# Designing an antibody Fv against a DUF3343 domain-containing protein

The target, a DUF3343 domain-containing protein from Actinomycetota: MNESNCYVILFDSTHQALSGEKALKEGGIKHAVINTPREFSVDCGISLRVEPHLKDDAVSALDAGGVMHAGVEPYRSRWK

The starting antibody Fv: VH: EVQLQQSGPELVRPGASMKISCKASGYTFTDYSINWVKQSHGKNLEWIGLIFPAQGFTSYNQKFKGKATLTVDKSSSTAYMELLSLTSEDSAVYYCARLDVLLLDPLDGDYWGQGTTLTVSS VL: QAVVTQESALTTSPGETVTLTCRSSTGAITDFNQANWVQEKPDHLFTGLIGGTSNRSPGVPARFSGSLIGDKAALTITGAQTEDEAIYFCALQLSFFTVFGGGTKLTVL

The predicted pose of the binder on its target:
Amino acid sequence: MNESNCYVILFDSTHQALSGEKALKEGGIKHAVINTPREFSVDCGISLRVEPHLKDDAVSALDAGGVMHAGVEPYRSRWK
Amino acid sequence: EVQLQQSGPELVRPGASMKISCKASGYTFTDYSINWVKQSHGKNLEWIGLIFPAQGFTSYNQKFKGKATLTVDKSSSTAYMELLSLTSEDSAVYYCARLDVLLLDPLDGDYWGQGTTLTVSS
Amino acid sequence: QAVVTQESALTTSPGETVTLTCRSSTGAITDFNQANWVQEKPDHLFTGLIGGTSNRSPGVPARFSGSLIGDKAALTITGAQTEDEAIYFCALQLSFFTVFGGGTKLTVL
């Protein structure tokens, strides 16, 4: 709890990551595009970061857009 | 220590192509994107594009689509930018940079190559 | 197309506090916009100062700080020194694109 302050949405491919970014943008979900943190073992080096209060909205936007992802993980961003 | 070492200055004729290299060291090359930046006379910086080395994904400034091509060689931790159909307007200093704009970590910081001067002259 | 606007030039004196600003044409800059500040000194010497709007890069003097002021990103130099005379660029990450501002020439007299 004290160690995480955001969520990282992980992907298995560049196409999934681009589709995810588009889905969040179209859904008005605030997000950032980041390099996948080293601690995650996924095939795609592109991930999306969202604030904790937007996690459920982000997942809903991905589901509505039919965007597959490789997980939504708590993460500690040093910016906050 | 993170370093980005670029290939040396080039003097080329109009219409030629040329490739600038950017060798990365001191970090895991595939963990960070590499950005390319043009600096024209008079100080202006223009972002050319970026490449994610792990998958080779690229994003380009529309102005440079068709002008610049970004690639990497993961085995040598080297990024490349090829510039096509050179004109005098391409004369500039070009930088590769690991800009921490995509993964914000207060201890990583931004790192810039030393620059590659390109002179296109008739 | 996003445009990032900075003051073209500012003048300050040693010991003074000066603030440089960075504005985006696409709207307010927030803590989710990854605003970076980069210093250019003579002979094309670029040094990253601030990443993530407020995070000072390793080895950067404590007199440099980044923040949000209203809708803008800001770089504040508290107690400017003569060696701080330089050009300062703001860079914003917007989706998969980075946009540089035009740079602020800071003169320290």

The site spans a helical face of the target (Thr14, Leu18, Glu21), a strand (Ala32 to Asn35), the loop from Arg38 to Gly45 and the C-terminal tail. Residues are numbered sequentially along each chain, without an antibody numbering scheme. Antibody residues are labelled heavy-chain or light-chain, and the residues they contact are the target's.

Every structure and binding outcome here is computed, with nothing measured in the laboratory. Each design is compared with the baseline, the best sequence so far. Changes come in pairs, so attributing an outcome to either one is an inference.

## 1. Light-chain Phe32Tyr and Gly52Ser

Light-chain Phe32 rests against the target's Lys30 to Ala32 and Arg49 to Glu51, while Gly52 grazes Trp79. The pair is predicted to weaken binding, and the baseline stays. No reliable pose emerges. Both changes add a hydroxyl, which might crowd the interface or lack a partner.

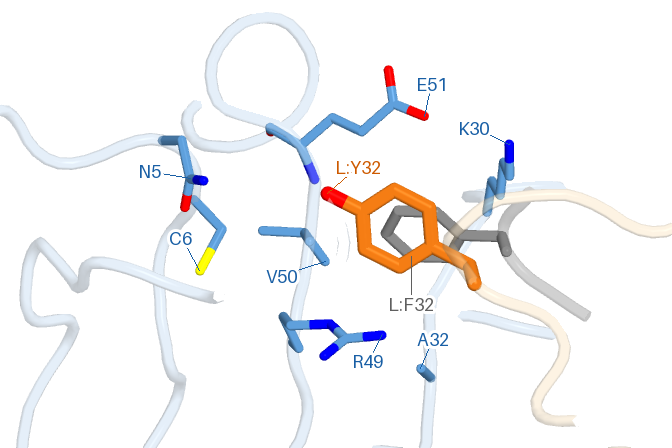
Light-chain Phe32Tyr near target Lys30, Ala32, Arg49 and Glu51, with the old side chain gray, the new one orange and target residues blue. These views use one predicted model apiece and draw its polar contacts as dashes; the text counts only contacts that most of the models share.

## 2. Heavy-chain Gln55Arg and Leu107Pro

Heavy-chain Gln55 hydrogen-bonds to the backbone of Asp43 and Gly45 and lies against Cys44. Leu107 brushes Arg78. What this variant does to predicted binding is reduce it sharply, so it is dropped. Its placement is uncertain. Arginine may fit the Cys44 loop poorly, or proline may distort CDR-H3.

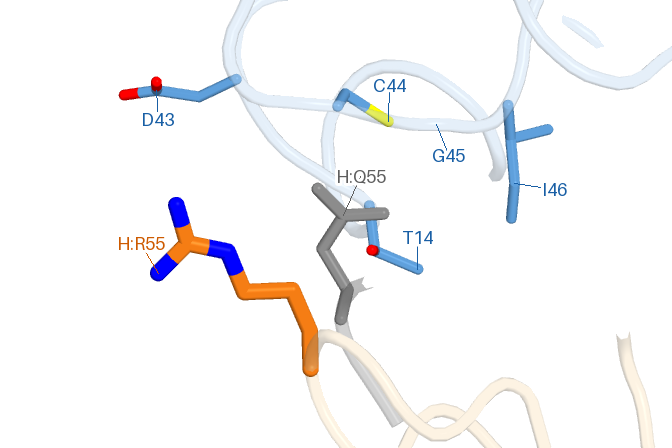
Heavy-chain Gln55Arg beside target Asp43, Cys44 and Gly45.

## 3. Heavy-chain Leu104Tyr and light-chain Asp31Gln

Heavy-chain Leu104 hydrogen-bonds to Trp79 through its backbone, and light-chain Asp31 just reaches Lys80. Think of this pair as a predicted downgrade, which is not kept. Without a dependable pose the cause is unclear, though a bulky ring beside the tail and a lost negative charge near Lys80 are both candidates.

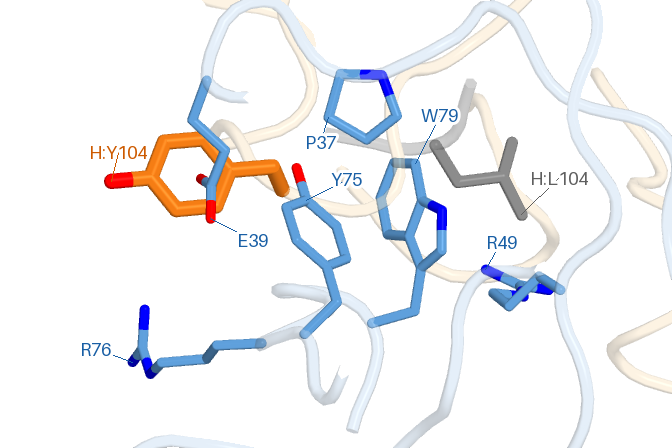
Heavy-chain Leu104Tyr, laid onto the earlier design's pose, near target Tyr75, Arg76 and Trp79.

## 4. Heavy-chain Phe57Arg and Leu107Phe

Heavy-chain Phe57 covers Thr14, Leu18 and Ile46, while Leu107 has only its light contact with Arg78. These changes greatly weaken predicted binding and are discarded. The complex cannot be modelled with confidence. Putting a charge on a largely hydrophobic patch is a plausible cause, although the larger residue at 107 may contribute.

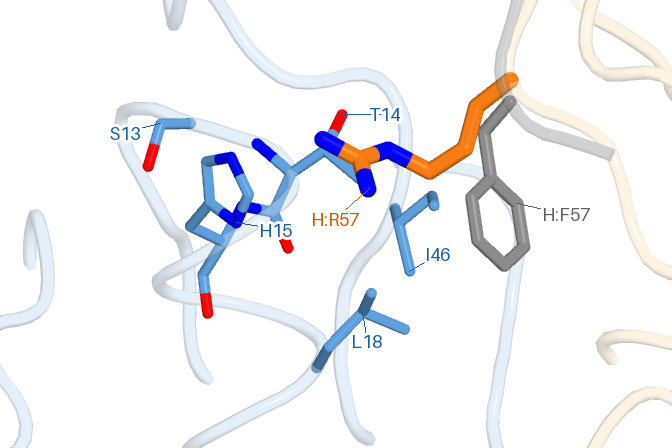
Heavy-chain Phe57Arg, laid onto the earlier design's pose, facing target Thr14, Leu18 and Ile46.

## 5. Heavy-chain Asp31Gln and Leu107Asp

Heavy-chain Asp31 lies against Arg38, and Leu107 skims Arg78. The predicted effect on binding is essentially nothing, so the baseline stands.

Gln31 still meets Arg38, while Asp107 has no lasting contact. Heavy-chain Leu102 loses its backbone hydrogen bond with Asn35 but gains packing on Trp79. The leucine at 107 appears dispensable here.

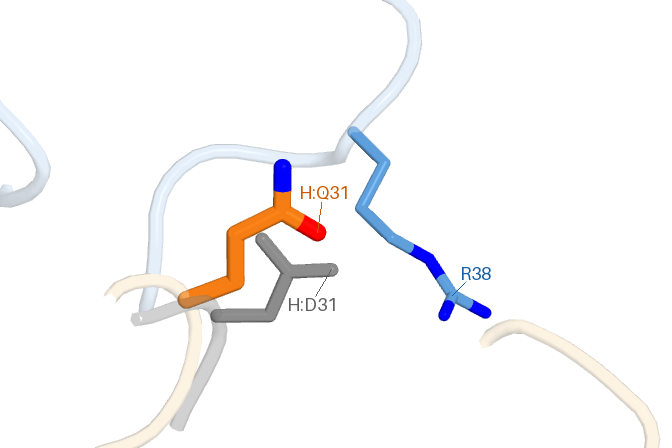
Heavy-chain Asp31Gln next to target Arg38.

## 6. Heavy-chain Ala54Arg and Gln55Glu

Heavy-chain Ala54 makes no stable contact, while Gln55 holds the backbone of Asp43 and Gly45 and touches Cys44. The pair is a large predicted upgrade and becomes the baseline.

Arg54 lightly contacts Val42 through Gly45. Glu55 keeps the Cys44 packing and the Gly45 hydrogen bond, but not the bond to Asp43. A carboxylate is a good acceptor for a backbone NH, and arginine may complement the acidic Asp43, but the contacts alone do not explain so large a gain.

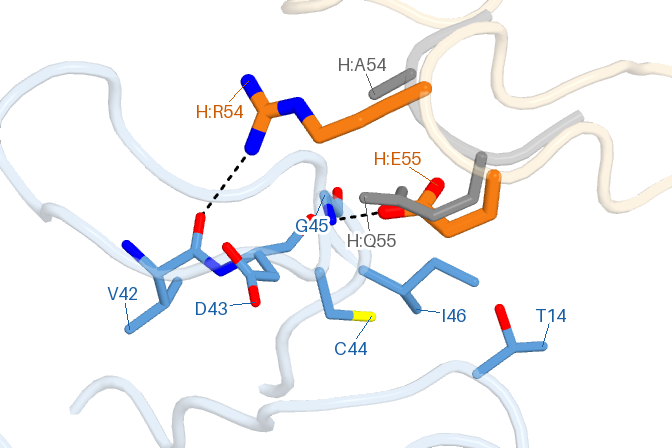
Heavy-chain Ala54Arg and Gln55Glu along target Val42 to Gly45.

## 7. Heavy-chain Tyr32Asn and Glu55Phe

Heavy-chain Tyr32 leans on Arg38, and Glu55 contacts Cys44 and the Gly45 backbone. Together the changes weaken predicted binding severely, and neither is kept.

Asn32 leaves Arg38 and only grazes Asn35. Phe55 lies against Cys44 and Gly45 but cannot make the side-chain hydrogen bond. Losing that bond, the ring on Arg38, or both probably accounts for the drop.

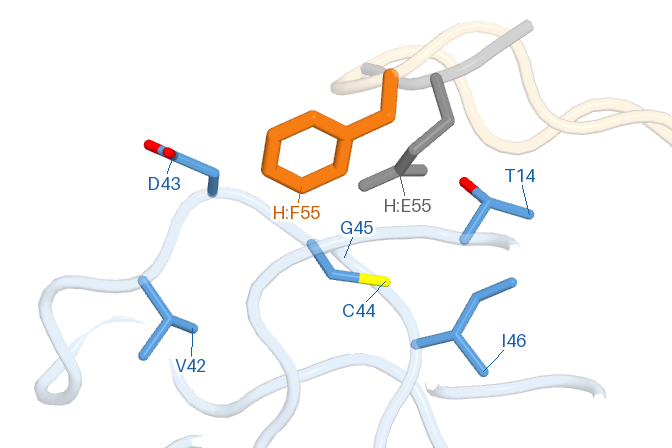
Heavy-chain Glu55Phe beside target Cys44 and Gly45.

## 8. Heavy-chain Pro106Met and light-chain Ser95Leu

Heavy-chain Pro106 sits against Trp79, and light-chain Ser95 hydrogen-bonds to Glu21. Relative to the baseline, this variant reduces predicted binding heavily and is set aside. It gives no trustworthy pose. Leucine cannot replace the serine hydroxyl as a partner for Glu21, and removing proline may loosen CDR-H3.

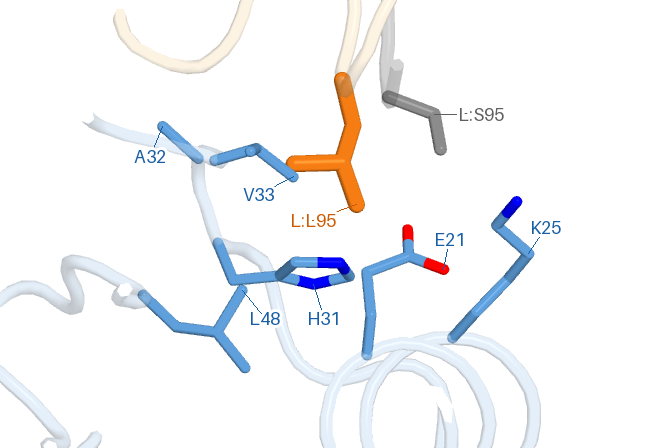
Light-chain Ser95Leu, laid onto the earlier design's pose, near target Glu21 and Lys25.

## 9. Heavy-chain Asp100Asn and Leu103Ile

Heavy-chain Asp100 is in marginal contact with Trp79, and Leu103 rests on Asn35. Think of the pair as neutral for predicted binding; it is not carried forward. Asn100 packs against Trp79, and the Ile103 backbone hydrogen-bonds to the same residue. These conservative changes seem to trade one contact for others of similar value.

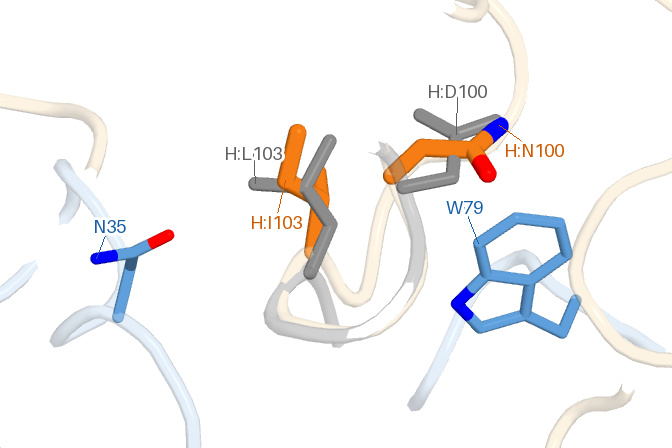
Heavy-chain Asp100Asn and Leu103Ile with target Asn35 and Trp79.

## 10. Heavy-chain Arg54Leu and Leu102Glu

Heavy-chain Arg54 skirts Val42 to Gly45. Leu102 lies on Val33 and Ile34 and shares a backbone hydrogen bond with Asn35. The changes leave predicted binding about the same, and the baseline holds.

Leu54 packs on Cys44. Glu102 keeps Ile34, forms a salt bridge with Arg49 and hydrogen-bonds to Ser77. Heavy-chain Leu104 now meets Arg76, and light-chain Asn55 swaps Trp79 packing for a bond to the Arg78 backbone. The new polar contacts may only offset those lost, and arginine does not appear essential at 54.

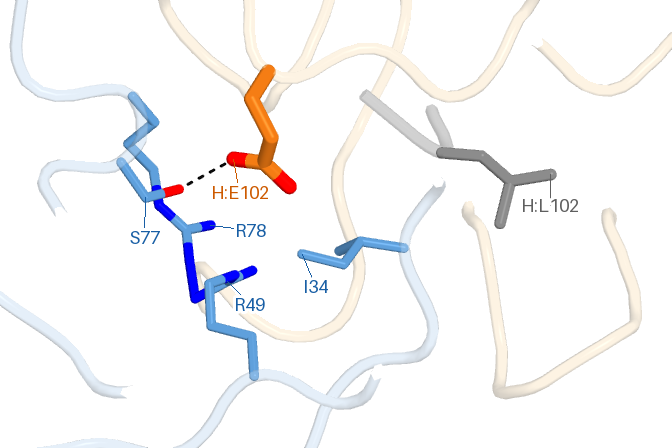
Heavy-chain Leu102Glu near target Ile34, Arg49 and Ser77, with the old binder laid onto the new pose.

## 11. Heavy-chain Leu103Asn and light-chain Phe32His

Heavy-chain Leu103 touches Asn35, and light-chain Phe32 spans Lys30 to Ala32 and Arg49 to Glu51. The variant does essentially nothing to predicted binding and is not adopted.

Asn103 hydrogen-bonds to Asn35. His32 loses Ala32 and Arg49 but keeps the other contacts and hydrogen-bonds to Glu51. On these polar surfaces, hydrogen bonds can apparently stand in for some packing.

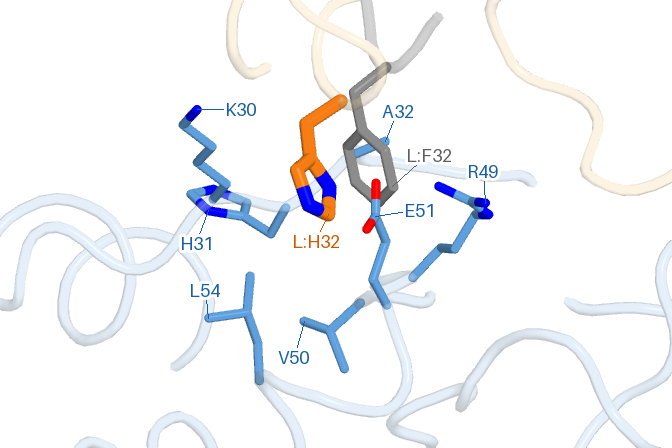
Light-chain Phe32His among target Lys30, His31, Val50 and Glu51.

## 12. Heavy-chain Tyr32Glu and Arg54Pro

Heavy-chain Tyr32 packs against Arg38, while Arg54 sits at the edge of the Cys44 loop. This is a major predicted downgrade, and the baseline remains.

Glu32 hardly reaches Asn35 and Arg38, and Pro54 makes no consistent contact. As in design 7, the drop accompanies loss of the tyrosine, suggesting that an opposite charge cannot replace its ring on Arg38. Proline may also bend CDR-H2 unfavorably.

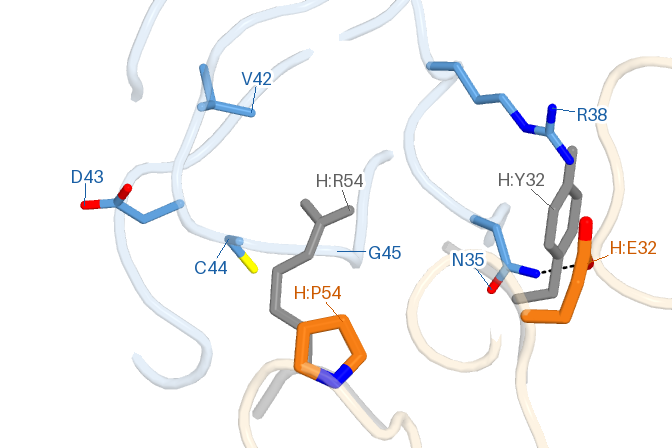
Heavy-chain Tyr32Glu and Arg54Pro with target Asn35, Arg38 and Val42 to Gly45.

## 13. Heavy-chain Val101Gly and Leu103Gly

Heavy-chain Val101 has no regular target contact, and Leu103 lies on Asn35. The pair strengthens predicted binding and becomes the baseline.

Gly101 still makes no contact, Gly103 brushes Ser77, and heavy-chain Leu107 now packs on Arg38. Such sparse contacts explain little. The glycines may let CDR-H3 adopt a shape better suited to the tail.

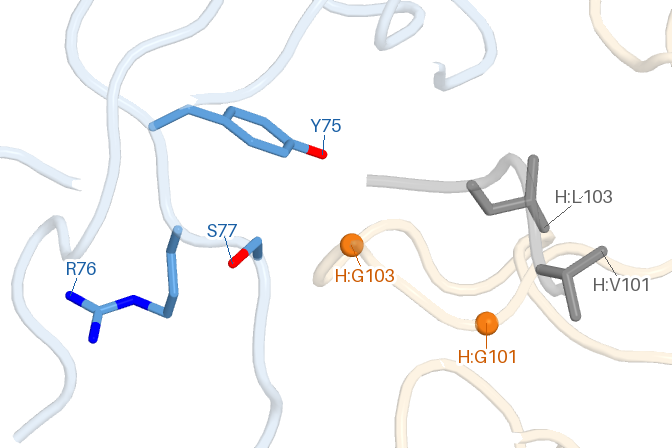
Heavy-chain Val101Gly and Leu103Gly near target Tyr75, Arg76 and Ser77, with the old binder laid onto the new pose.

## 14. Heavy-chain Asp31Ala and Glu55Tyr

Heavy-chain Asp31 contacts Arg38, while Glu55 touches Cys44 and hydrogen-bonds to the Gly45 backbone. This variant cuts predicted binding substantially and is dropped.

No convincing pose is found. The result echoes design 7, which also puts an aromatic ring at 55, and suggests that the Cys44 loop prefers glutamate there. Shortening the side chain that meets Arg38 could add to the loss.

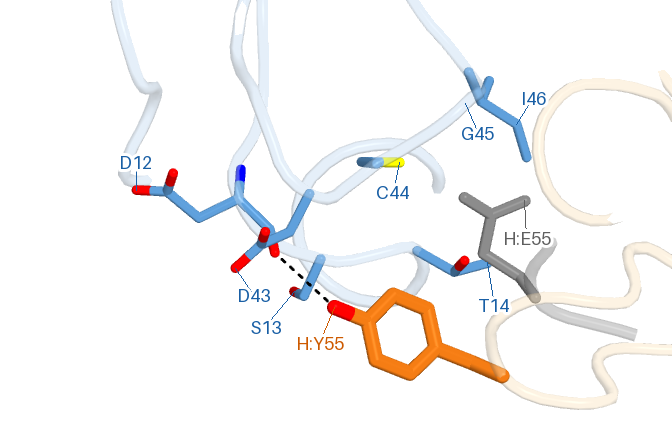
Heavy-chain Glu55Tyr beside target Asp43, Cys44 and Gly45.

## 15. Heavy-chain Leu104Asn and light-chain Asn55Gly

Heavy-chain Leu104 now only grazes Tyr75 and Arg76, and light-chain Asn55 lies against Trp79. Think of the pair as a predicted upgrade, and the new baseline.

Asn104 packs on Tyr75 and hydrogen-bonds to it through both backbone and side chain, while Gly55 retains a faint contact with Trp79. The heavy-chain Leu102 backbone gains a bond to Ser77, and light-chain Gln34 gains one to the Val33 backbone. Light-chain Asp31 comes close to the like-charged Glu51. The added hydrogen bonds probably outweigh that repulsion, and glycine may give the tail room to settle.

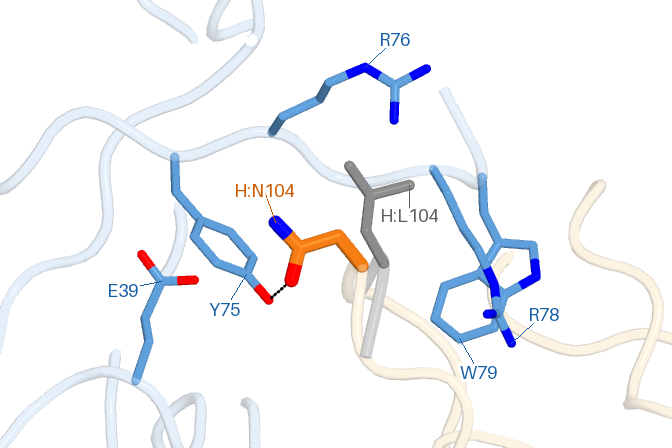
Heavy-chain Leu104Asn with target Tyr75, Arg76, Arg78 and Trp79.

## 16. Light-chain Gln34Tyr and Phe96Tyr

Light-chain Gln34 touches Ala32 and hydrogen-bonds to the Val33 backbone. Phe96 sits among Leu18, Glu21, Val33 and Ile46. The changes weaken predicted binding and are not kept.

Tyr34 packs on His31 and Ala32 without the hydrogen bond, and Tyr96 loses Ile46. Heavy-chain Glu55 gains packing on Gly45, but light-chain Phe32, Ser54 and Ser95 lose their contacts with Lys30, Trp79 and Lys25, respectively. The larger side chains may keep the light chain from seating closely.

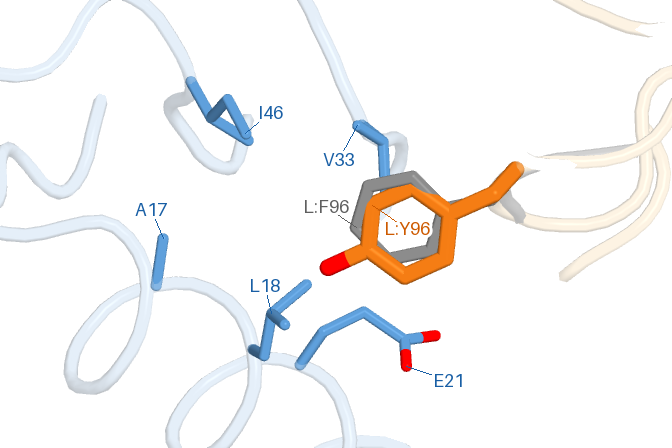
Light-chain Phe96Tyr among target Leu18, Glu21, Val33 and Ile46.

## 17. Heavy-chain Asp108Trp and light-chain Phe32Leu

The heavy-chain Asp108 backbone hydrogen-bonds to Arg78, and light-chain Phe32 covers Lys30 to Ala32, Val50 and Glu51. Predicted binding falls steeply, so the baseline stays.

The pose shifts. Trp108 has no persistent contact, and Leu32 keeps only Lys30 and Glu51. Heavy-chain Asp100, Leu102 and Gly103 lose their hydrogen bonds to Asn35, Ser77 and Arg78, respectively. New contacts from heavy-chain Phe52 and Asp105 apparently do not compensate. The bulky tryptophan may disrupt CDR-H3, though leucine's smaller footprint could also matter.

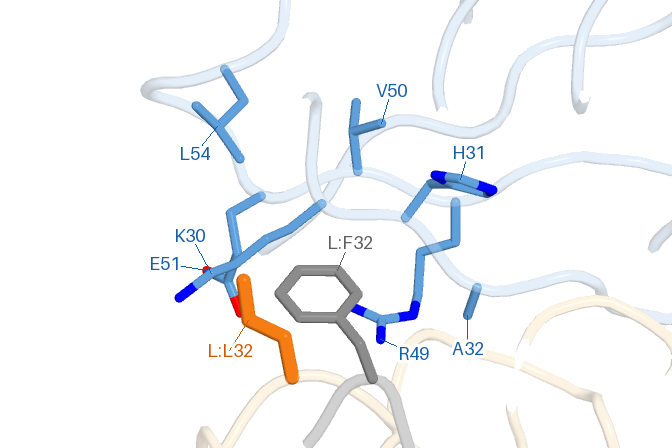
Light-chain Phe32Leu near target Lys30, His31, Val50 and Glu51.

## 18. Heavy-chain Gly103Phe and light-chain Phe32Glu

Heavy-chain Gly103 shares a backbone hydrogen bond with Arg78, and light-chain Phe32 covers Lys30 to Ala32, Val50 and Glu51. The pair is neutral for predicted binding and is not adopted.

Phe103 still bonds to Arg78 through its backbone and adds packing on Trp79. Glu32 keeps Lys30 to Ala32 but brings a negative charge close to Glu51. Either both positions are tolerant, or a gain at one masks a loss at the other.

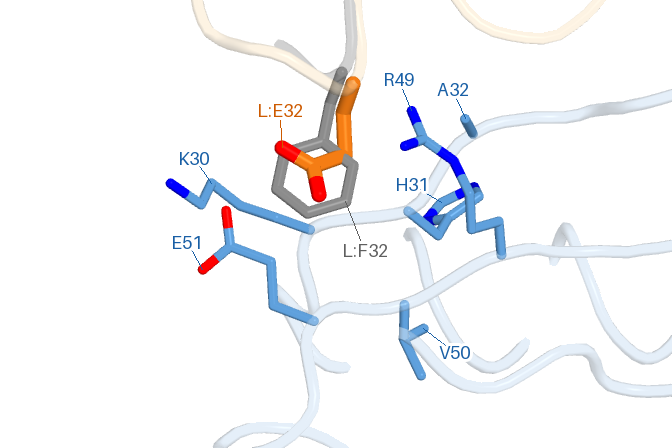
Light-chain Phe32Glu near target Lys30, His31, Ala32 and Glu51.

## The resulting Fv

The best overall is design 15: VH: EVQLQQSGPELVRPGASMKISCKASGYTFTDYSINWVKQSHGKNLEWIGLIFPREGFTSYNQKFKGKATLTVDKSSSTAYMELLSLTSEDSAVYYCARLDGLGNDPLDGDYWGQGTTLTVSS VL: QAVVTQESALTTSPGETVTLTCRSSTGAITDFNQANWVQEKPDHLFTGLIGGTSGRSPGVPARFSGSLIGDKAALTITGAQTEDEAIYFCALQLSFFTVFGGGTKLTVL

It carries heavy-chain Ala54Arg, Gln55Glu, Val101Gly, Leu103Gly and Leu104Asn, plus light-chain Asn55Gly. It is predicted to bind far better than the starting Fv, and its interface is modelled with confidence.

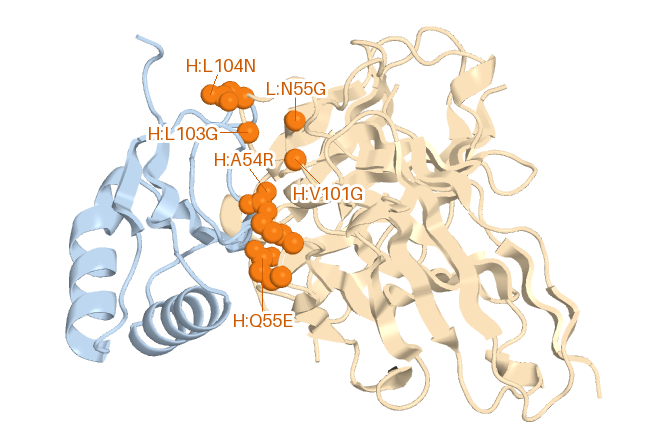
The whole final complex, with the target pale blue, the binder pale orange and side chains that differ from the start as orange spheres.

## What the target wants from a binder

The predictions favor hydrophobic rings over the target's Leu18 and Ile46, supplied by heavy-chain Phe57 and light-chain Phe96, with heavy-chain Phe52 also on Ile46. Around that core they favor polar partners: heavy-chain Glu55 for the Gly45 backbone, light-chain Ser95 for Glu21 and Lys25, and light-chain Gln34 for the Val33 backbone. Heavy-chain Ser33 and Asp100 hold Asn35. Arg38 forms salt bridges with heavy-chain Asp31 and Asp105, and designs that replace heavy-chain Tyr32 fare poorly.

Along the tail, the predictions favor a CDR-H3 that hydrogen-bonds through its backbone to Ser77 and Arg78, with a compact polar residue at heavy-chain 104 for Tyr75. The glycine pair at heavy-chain 101 and 103 helps, although 103 accepts varied side chains. Light-chain 32 takes phenylalanine, histidine or glutamate in the pairs tried, while designs with tyrosine or leucine there do worse.

The predictions argue against arginine or aromatic rings at heavy-chain 55, arginine at heavy-chain 57, new prolines at heavy-chain 54 or 107, and tryptophan at heavy-chain 108. They also disfavor replacing heavy-chain Pro106 or enlarging light-chain 34, 95 and 96. Each warning rests on paired changes, so the partner change may share responsibility.